Client: My target is an anti-sigma factor antagonist from a Poribacteria bacterium: MLHSLNNCRLTNSLKCCKIKKINWCFQFFRKSRRREFMATTIRQQDGVAILEPNGKIMGASVSELRDVITSQIDASDEPRILINFERVTMMDSSGLGTLMGAHVAATRKNGRIGVIHVGKNIKNLIVRSRLVSIFEHFDDEDAAVSGLSSGD

The starting design is a 67-residue minibinder: PSKEEKEGLKEFLEFMIEYGKKKKVSPKRMADLIEMFAMMYPAAKKFGVAVKDILDYMRKLHLRMIQ

Structure prediction before any mutation:
């Protein structure tokens, strides 16, 4: 039993395998995170998670945005999330429904979701109108971070 | 449909009746509420929220959405 461990140690192969395994896990984790961030950037400021989706929120990209928002909701007891739509060019009803579902989940934890730049590039009038009327709307990122980070 | 889904649908129908009684509601407004519920239901299940949570959220939004 203990003899096999001594044998591996004498050949130093056990140490190398352990070190290589740990390094492999870190490299794989970093690579996966970089690929994910190419679609949506995540920043933190004053306890507010700032999400910057890019392009079209429809089809497969809806699932990606949902996963990012879910991770932010799960990471906090009282999530404060800002979604910046400046780089969003299109959103369909499934994307809007997902954001509304996320808002339900955040609200259950006394969390808040705010939005900025909704009218910049999204052309669908119904989607724009509902984003503004359902979520807390702010003029810019500084105002949103201040408003969302306050305890009220 | 599950028992929870039937109860959630019942609560949604009761919400729609209550809303109509308290205010004159255009067919467009009624259709908007139905569309919102239909949109949120599949997505909310993926977040693990119950239909009751959706209806509570929609009751809160009723006071904020002016059409």
């Amino acid at each position: 039993m203990l003899h096999s461990l001594n044998n591996c140690r004498l050949t130093n192969s056990l140490k190398c395998c352990k070190i290589k395994k740990i390094n492999w896990c870190f490299q794989f984790f970093r690579k996966s995170r970089r690929r994910e961030f190419m679609a949506t950037t995540i920043r933190q400021q004053d306890g507010v998670a700032i999400l910057e989706p890019n392009g079209k929120i429809m089809g497969a990209s809806v699932s990606e945005l949902r996963d990012v928002i879910t991770s932010q909701i799960d990471a906090s007891d009282e999530p404060r999330i800002l979604i910046n739509f400046e780089r969003v060019t299109m959103m369909d009803s499934s994307g809007l429904g997902t954001l509304m579902g996320a808002h339900v989940a955040a609200t259950r934890k006394n969390g808040r979701i705010g939005v900025i730049h909704v009218g910049k590039n999204i052309k669908n009038l119904i989607v724009r109108s509902r984003l503004v009327s359902i979520f807390e709307h702010f003029d810019d990122e500084d105002a949103a971070v201040s408003g969302l980070s306050s305890g009220d | 449909p599950s028992k929870e889904e039937k109860e959630g649908l019942k609560e949604f129908l009761e919400f729609m009746i209550e809303y109509g009684k308290k205010k004159k509601v255009s067919p467009k407004r009624m259709a908007d509420l139905i569309e919102m519920f239909a949109m949120m239901y599949p997505a909310a299940k993926k977040f693990g929220v119950a239909v009751k949570d959706i209806l509570d959220y929609m009751r809160k939004l009723h006071l904020r959405m002016i059409q």

Where do they meet?

Consultant: The binder's second and third helices cover a mostly helical site. The target's Gly97, Met100, Gly101, Val104 and Ile134 offer nonpolar surface, with Arg66, Arg108 and Arg130 adding positive charge. All structures and binding outcomes here are computed, not measured in the lab.

Client: Are arginine in place of Lys21 and glutamate in place of Ala43 harmful or helpful to the complex?

Consultant: Helpful, by prediction, so this becomes the parent sequence, the basis for further changes. Ala43 rests against target Thr98; Glu43 hydrogen-bonds to it, touches Gly97 and forms a salt bridge with Arg66. Position 21 makes no lasting contact either way. Charge pairing is a plausible explanation, though the changes come together.

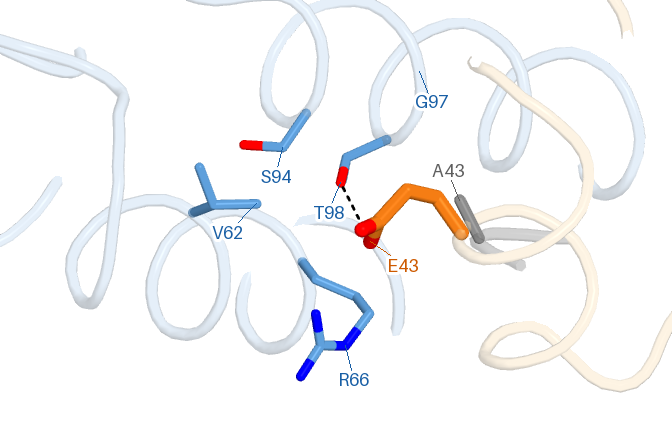
Glutamate (orange) in place of Ala43 (gray), with target Arg66, Gly97 and Thr98 (blue). The close-ups each come from a single predicted structure, whose polar contacts are dashed; the text goes by what most predictions agree on, which may be fewer bonds.

Client: Might isoleucine in place of Met39, with arginine in place of Pro42, bind more poorly?

Consultant: No; it should bind far better, and both changes carry forward. Met39 touches target Ser93 and Leu96, whereas Ile39 touches Ser93 and Ser94, and binder Met40 settles against target Leu96 and Gly97. Position 42 holds no contact, but removing proline may steady the helix. Either change could be responsible.

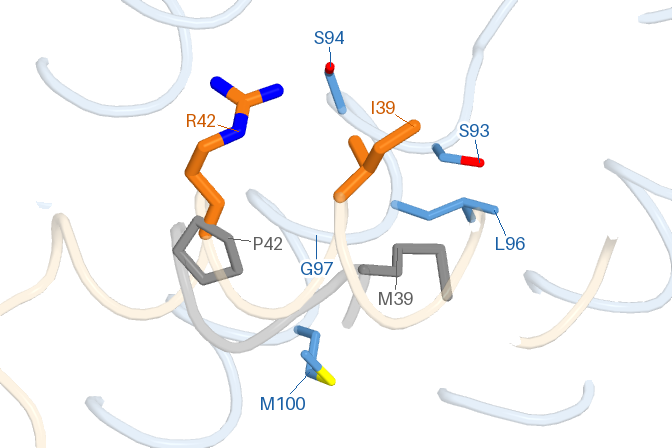
Isoleucine and arginine in place of Met39 and Pro42, with target Ser93, Ser94 and Leu96.

Client: Imagine arginine in place of Phe47 and glutamate in place of Asp53. How would affinity compare?

Consultant: Predicted affinity is far lower than the parent sequence's. Phe47 lies across target Arg66, Thr98, Gly101 and Ala102. Arg47 hydrogen-bonds to target Thr70 but brings positive charge near Arg66, probably a poor exchange for the ring. Glu53 leans on target Arg108, which Asp53 only grazes.

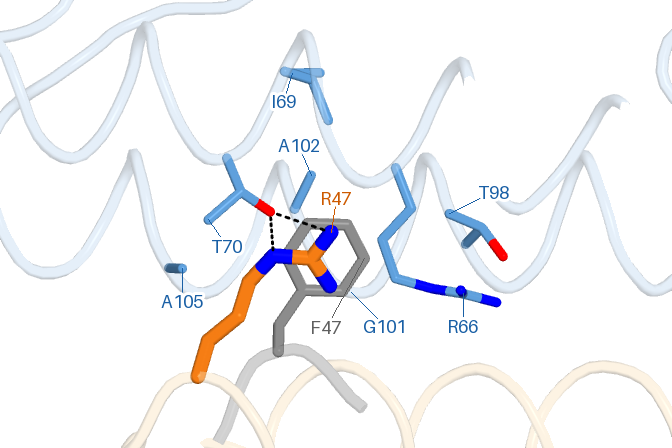
Arginine in place of Phe47, with target Arg66, Thr70 and Ala102.

Client: Do tyrosine in place of Lys46 and asparagine in place of Arg64 improve complementarity?

Consultant: No, modelled binding worsens sharply. Tyr46 removes a like charge beside target Arg66 and hydrogen-bonds to Asp67, but Asn64 loses Arg64's hydrogen bond to the backbone of target Ser133. Binder Tyr57 also loses its bond to the target's Ile134 backbone. These losses may outweigh the gains.

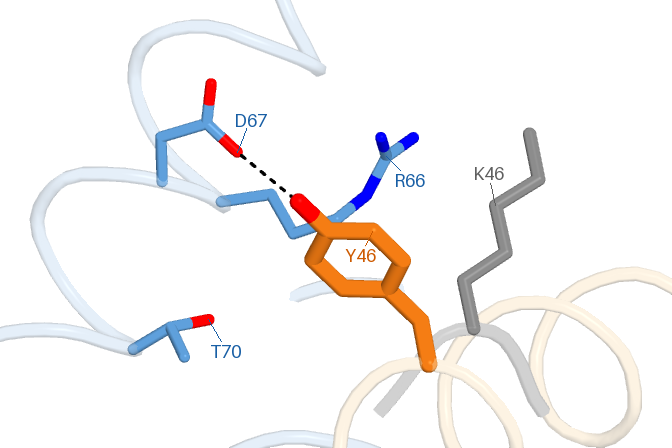
Tyrosine in place of Lys46, with target Arg66, Asp67 and Thr70.

Client: Is isoleucine in place of Phe47, with alanine in place of Val49, an improvement or a regression?

Consultant: A large predicted regression. Ile47 keeps the ring's target neighbours, while Ala49, in the binder's loop, keeps target Val104 but loses Ala105. The smaller side chains may cover this surface less fully.

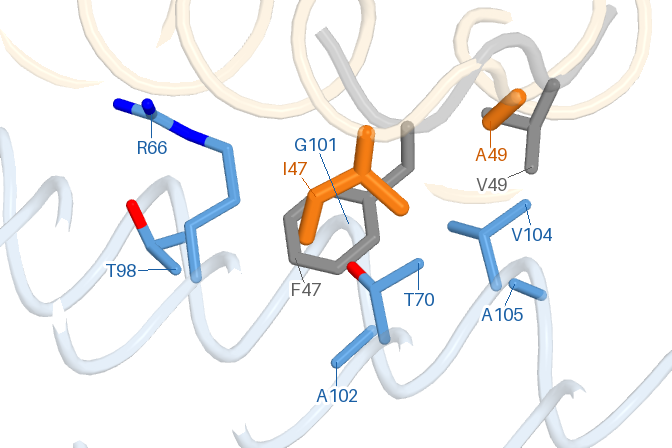
Isoleucine and alanine in place of Phe47 and Val49, with target Gly101, Val104 and Ala105.

Client: True or false: glycine in place of Glu43 strengthens binding.

Consultant: False; computed binding gets much weaker. The salt bridge to target Arg66 disappears, and glycine only brushes Gly97, Thr98 and Gly101. This lone change shows that position 43 matters, although glycine may loosen the helix as well as remove the charge.

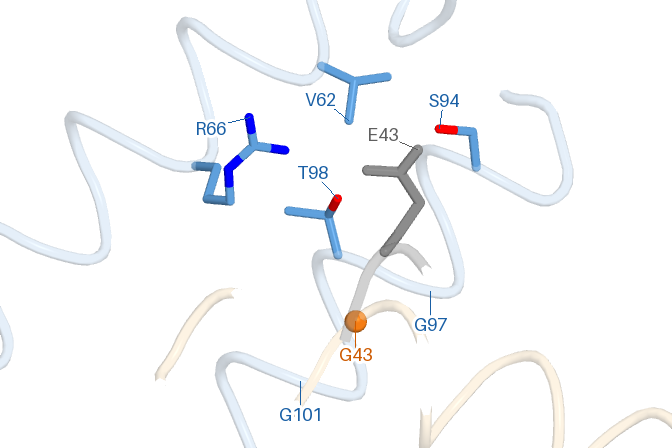
Glycine in place of Glu43, with target Arg66, Ser94 and Gly97.

Client: Are arginine in place of Met36 and lysine in place of Glu43 harmful or helpful?

Consultant: Very harmful, by prediction. In the parent sequence, Met36 touches target Arg130 and Glu43 pairs with target Arg66. Positive charges could be repelled at both spots, but the variant cannot be placed reliably, so its contacts are unknown.

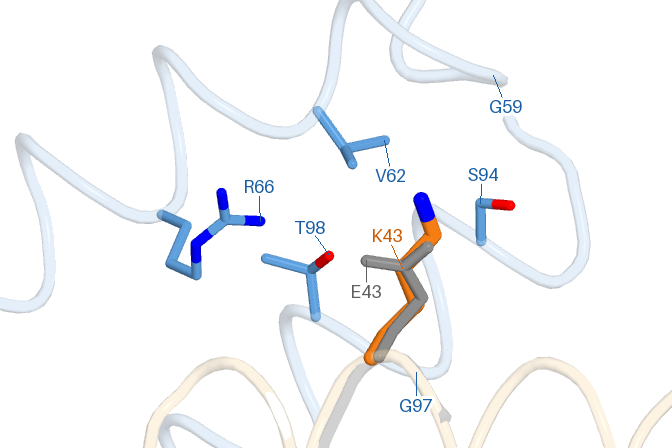
Lysine in place of Glu43, overlaid on the parent's pose, with target Val62 and Arg66.

Client: Might proline in place of Glu35 bind more poorly?

Consultant: Yes, much poorer binding is expected. Neither residue holds a target contact, though binder Tyr57 loses its hydrogen bond to the target's Ile134 backbone. Proline lacks the amide hydrogen a helix needs, so it probably disturbs the second helix, which carries much of the interface.

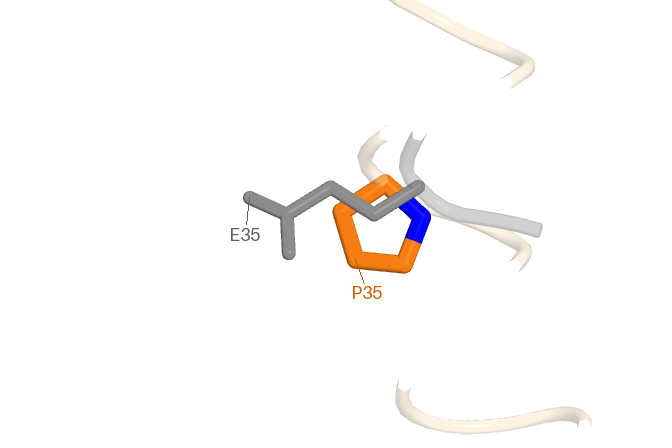
Proline in place of Glu35, with no target residue near enough to draw.

Client: Imagine tyrosine in place of Glu43 and valine in place of Ala44. How would affinity compare?

Consultant: Expected affinity is far lower, and no dependable arrangement emerges. Tyrosine cannot replace Glu43's salt bridge to target Arg66, and valine adds bulk where Ala44 skims target Gly97, Met100 and Gly101. Lost attraction and crowding are both possible.

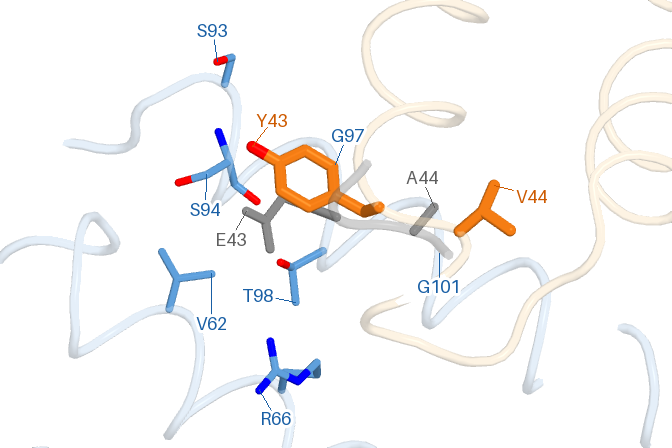
Tyrosine and valine in place of Glu43 and Ala44, with target Arg66, Gly97 and Gly101.

Client: Does alanine in place of Leu61 improve complementarity?

Consultant: Yes, predicted binding improves, and Ala61 joins the parent sequence. Both residues touch target Ile134 from the third helix, and binder Tyr57 actually loses its hydrogen bond to that residue's backbone. The contacts don't explain the gain; perhaps a smaller side chain seats more comfortably.

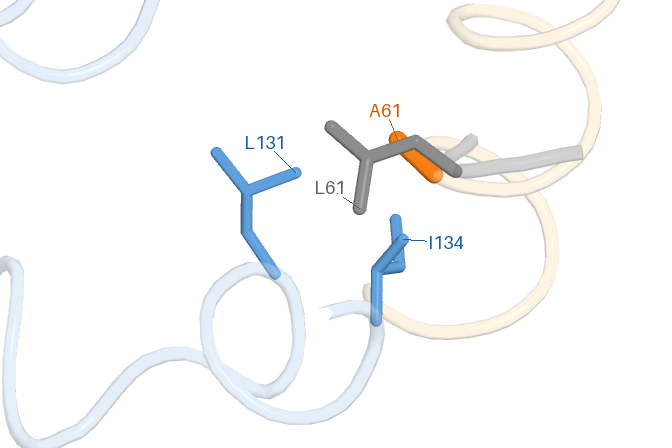
Alanine in place of Leu61, with target Leu131 and Ile134.

Client: Is lysine in place of Phe47, with aspartate in place of Lys60, an improvement or a regression?

Consultant: Neither; it is predicted to perform on par, and the parent sequence stays. The binder shifts, and Lys47 meets target Thr70, Ala102 and Ala105, its backbone hydrogen-bonding to Arg108. Position 60 stays out of steady contact. The shift may compensate for losing the ring.

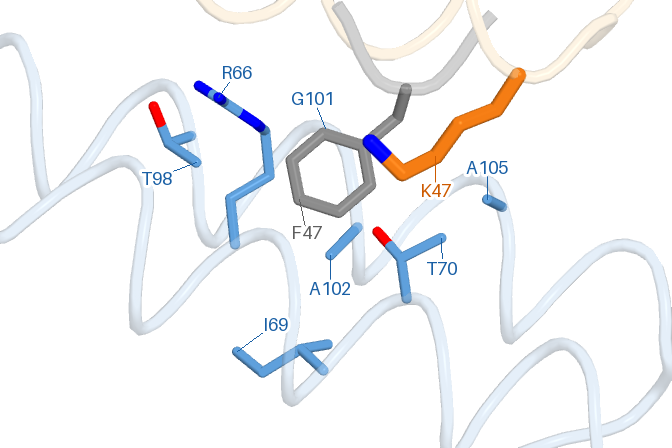
Lysine in place of Phe47, with target Thr70, Ala102 and Ala105.

Client: True or false: leucine in place of Ala44, with phenylalanine in place of Tyr57, strengthens binding.

Consultant: False; modelled binding gets much weaker. Leu44 presses on target Gly101 and Val104, where alanine makes only light contact with the surface. Phe57 keeps target Met100, Val104 and Ile134 but, lacking a hydroxyl, loses the hydrogen bond to His103. Either crowding or that loss could matter.

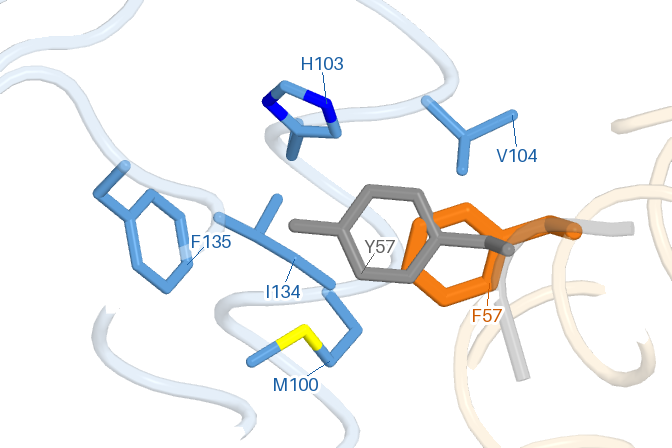
Phenylalanine in place of Tyr57, with target Met100, His103 and Val104.

Client: Are arginine in place of Tyr41 and tryptophan in place of Met65 harmful or helpful?

Consultant: Decidedly harmful, as computed. Position 41 loses its faint touch on target Met100, and position 65 moves from target Arg130 to Ile134. Binder Met40 also leaves target Leu96 and Gly97, suggesting disturbed central packing.

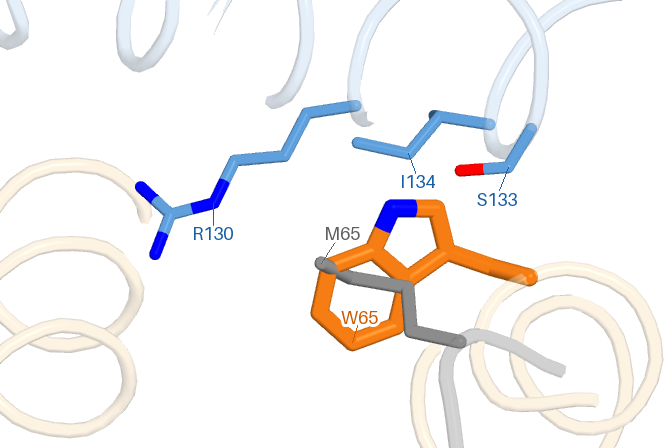
Tryptophan in place of Met65, with the parent overlaid on the new pose, beside target Arg130 and Ile134.

Client: Might valine in place of Ala44, with lysine in place of Arg64, bind more poorly?

Consultant: Yes, poorer binding is expected. Val44 sits more firmly than alanine against target Gly97, Met100 and Gly101, but binder Met40 loses target Met100. Lys64, like arginine, only grazes target Ser133. Extra bulk at 44 may compete with a neighbour, though this round doesn't isolate it.

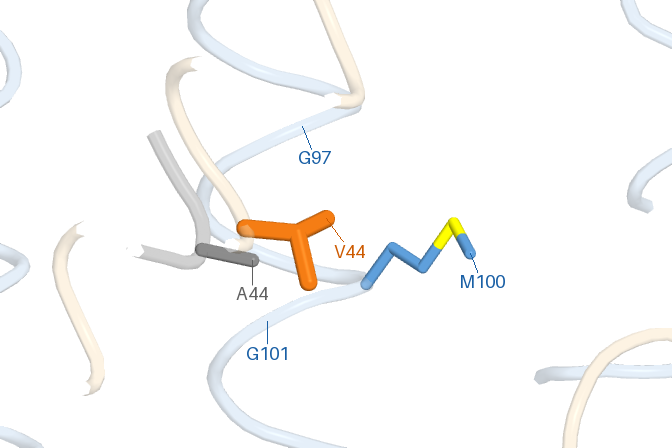
Valine in place of Ala44, with the parent overlaid on the new pose, beside target Gly97, Met100 and Gly101.

Client: Imagine tryptophan in place of Met36 and tyrosine in place of Phe47. How would affinity compare?

Consultant: It should be far lower. Met36 now just brushes target Ser93, while Trp36 reaches Ser93, Leu96, Arg130 and Ile134. Tyr47 keeps the ring's partners and adds hydrogen bonding to target Thr98. These richer contacts leave the decline unexplained.

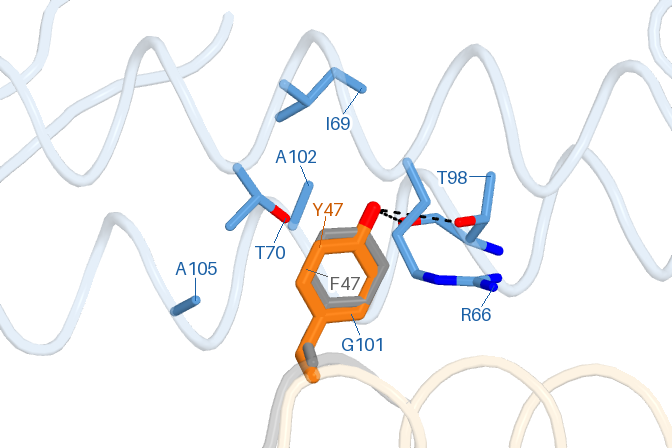
Tyrosine in place of Phe47, with target Arg66, Thr98 and Ala102.

Client: Do tryptophan in place of Glu43 and arginine in place of Met65 improve complementarity?

Consultant: No, predicted binding worsens greatly, with no trustworthy placement. The changes remove the acidic partner of target Arg66 and put positive charge where Met65 touches target Arg130, both plausibly unfavorable.

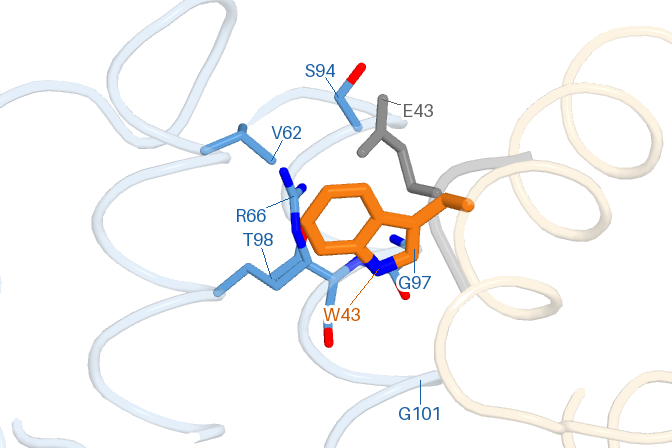
Tryptophan in place of Glu43, overlaid on the parent's pose, with target Arg66 and Gly97.

Client: Is alanine in place of Tyr41, with leucine in place of Ala61, an improvement or a regression?

Consultant: A large computed regression. Ala41 gives up a light contact with target Met100. Leu61 still touches target Ile134, but binder Tyr57 no longer does. That fits the earlier preference for Ala61, although losing Tyr41 may contribute.

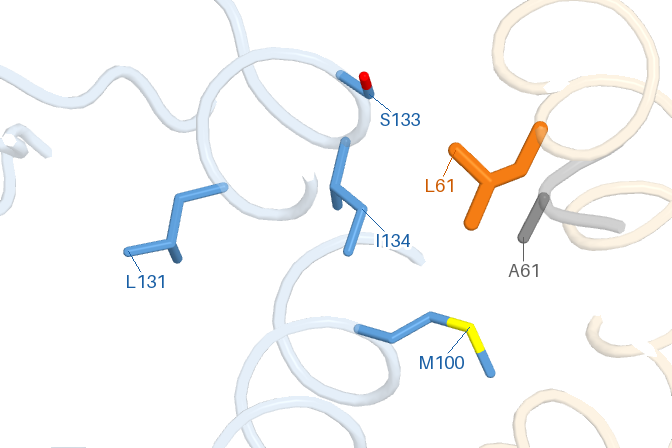
Leucine in place of Ala61, with target Met100 and Ile134.

Client: True or false: alanine in place of Glu43, with phenylalanine in place of Ile54, strengthens binding.

Consultant: False; expected binding is much weaker. Ala43 keeps target Ser94 and Gly97 but loses the Arg66 salt bridge. Phe54 bears on target Met100, which Ile54 scarcely reaches, and the binder shifts. The missing charge fits earlier rounds, but the added bulk could also hurt.

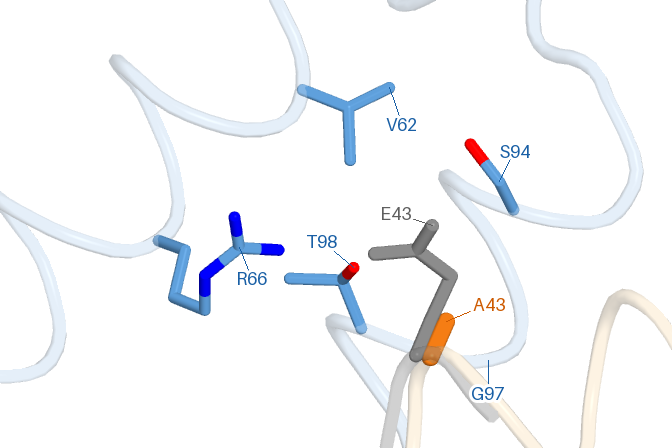
Alanine in place of Glu43, with target Arg66, Ser94 and Gly97.

Client: Which design comes out best?

Consultant: The one carrying Arg21, Ile39, Arg42, Glu43 and Ala61, predicted to bind far better than the start, with a confidently modelled interface: PSKEEKEGLKEFLEFMIEYGRKKKVSPKRMADLIEMFAIMYREAKKFGVAVKDILDYMRKAHLRMIQ

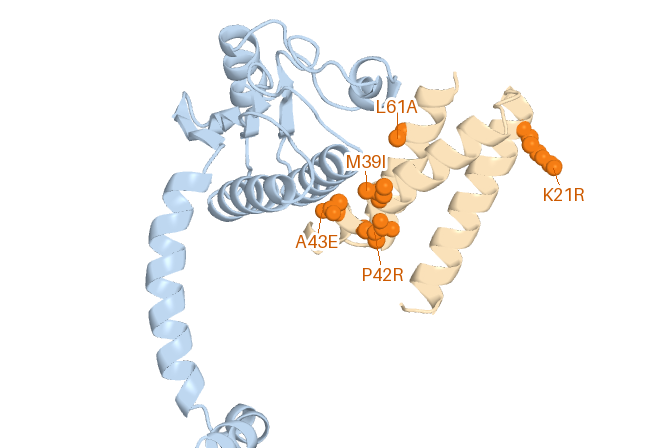
The final complex, with the target pale blue, the binder pale orange and side chains that differ from the start as orange spheres.

Client: What does this target want from a binder?

Consultant: The predictions favor glutamate at 43, facing target Arg66; every variant replacing it fares far worse. Around it they favor nonpolar packing: Ile39 on target Ser93 and Ser94, Met40 on target Leu96, Gly97 and Met100, Phe47 over target Gly101 and Ala102, and Val49 on target Val104 and Ala105. Lysine at 47 breaks even in one paired change that shifts the binder.

On the third helix, the favored design has Asp53 pairing with target Arg108, Tyr57 hydrogen-bonding to target His103, small Ala61 against target Ile134, and Met58 and Met65 on target Met100 and Arg130 respectively.

The predictions argue against proline in the second helix. Less certainly, because those changes come in pairs, they discourage bulk at 44 and new positive charges aimed at the target's arginines. Extra contacts alone do not ensure better predicted binding.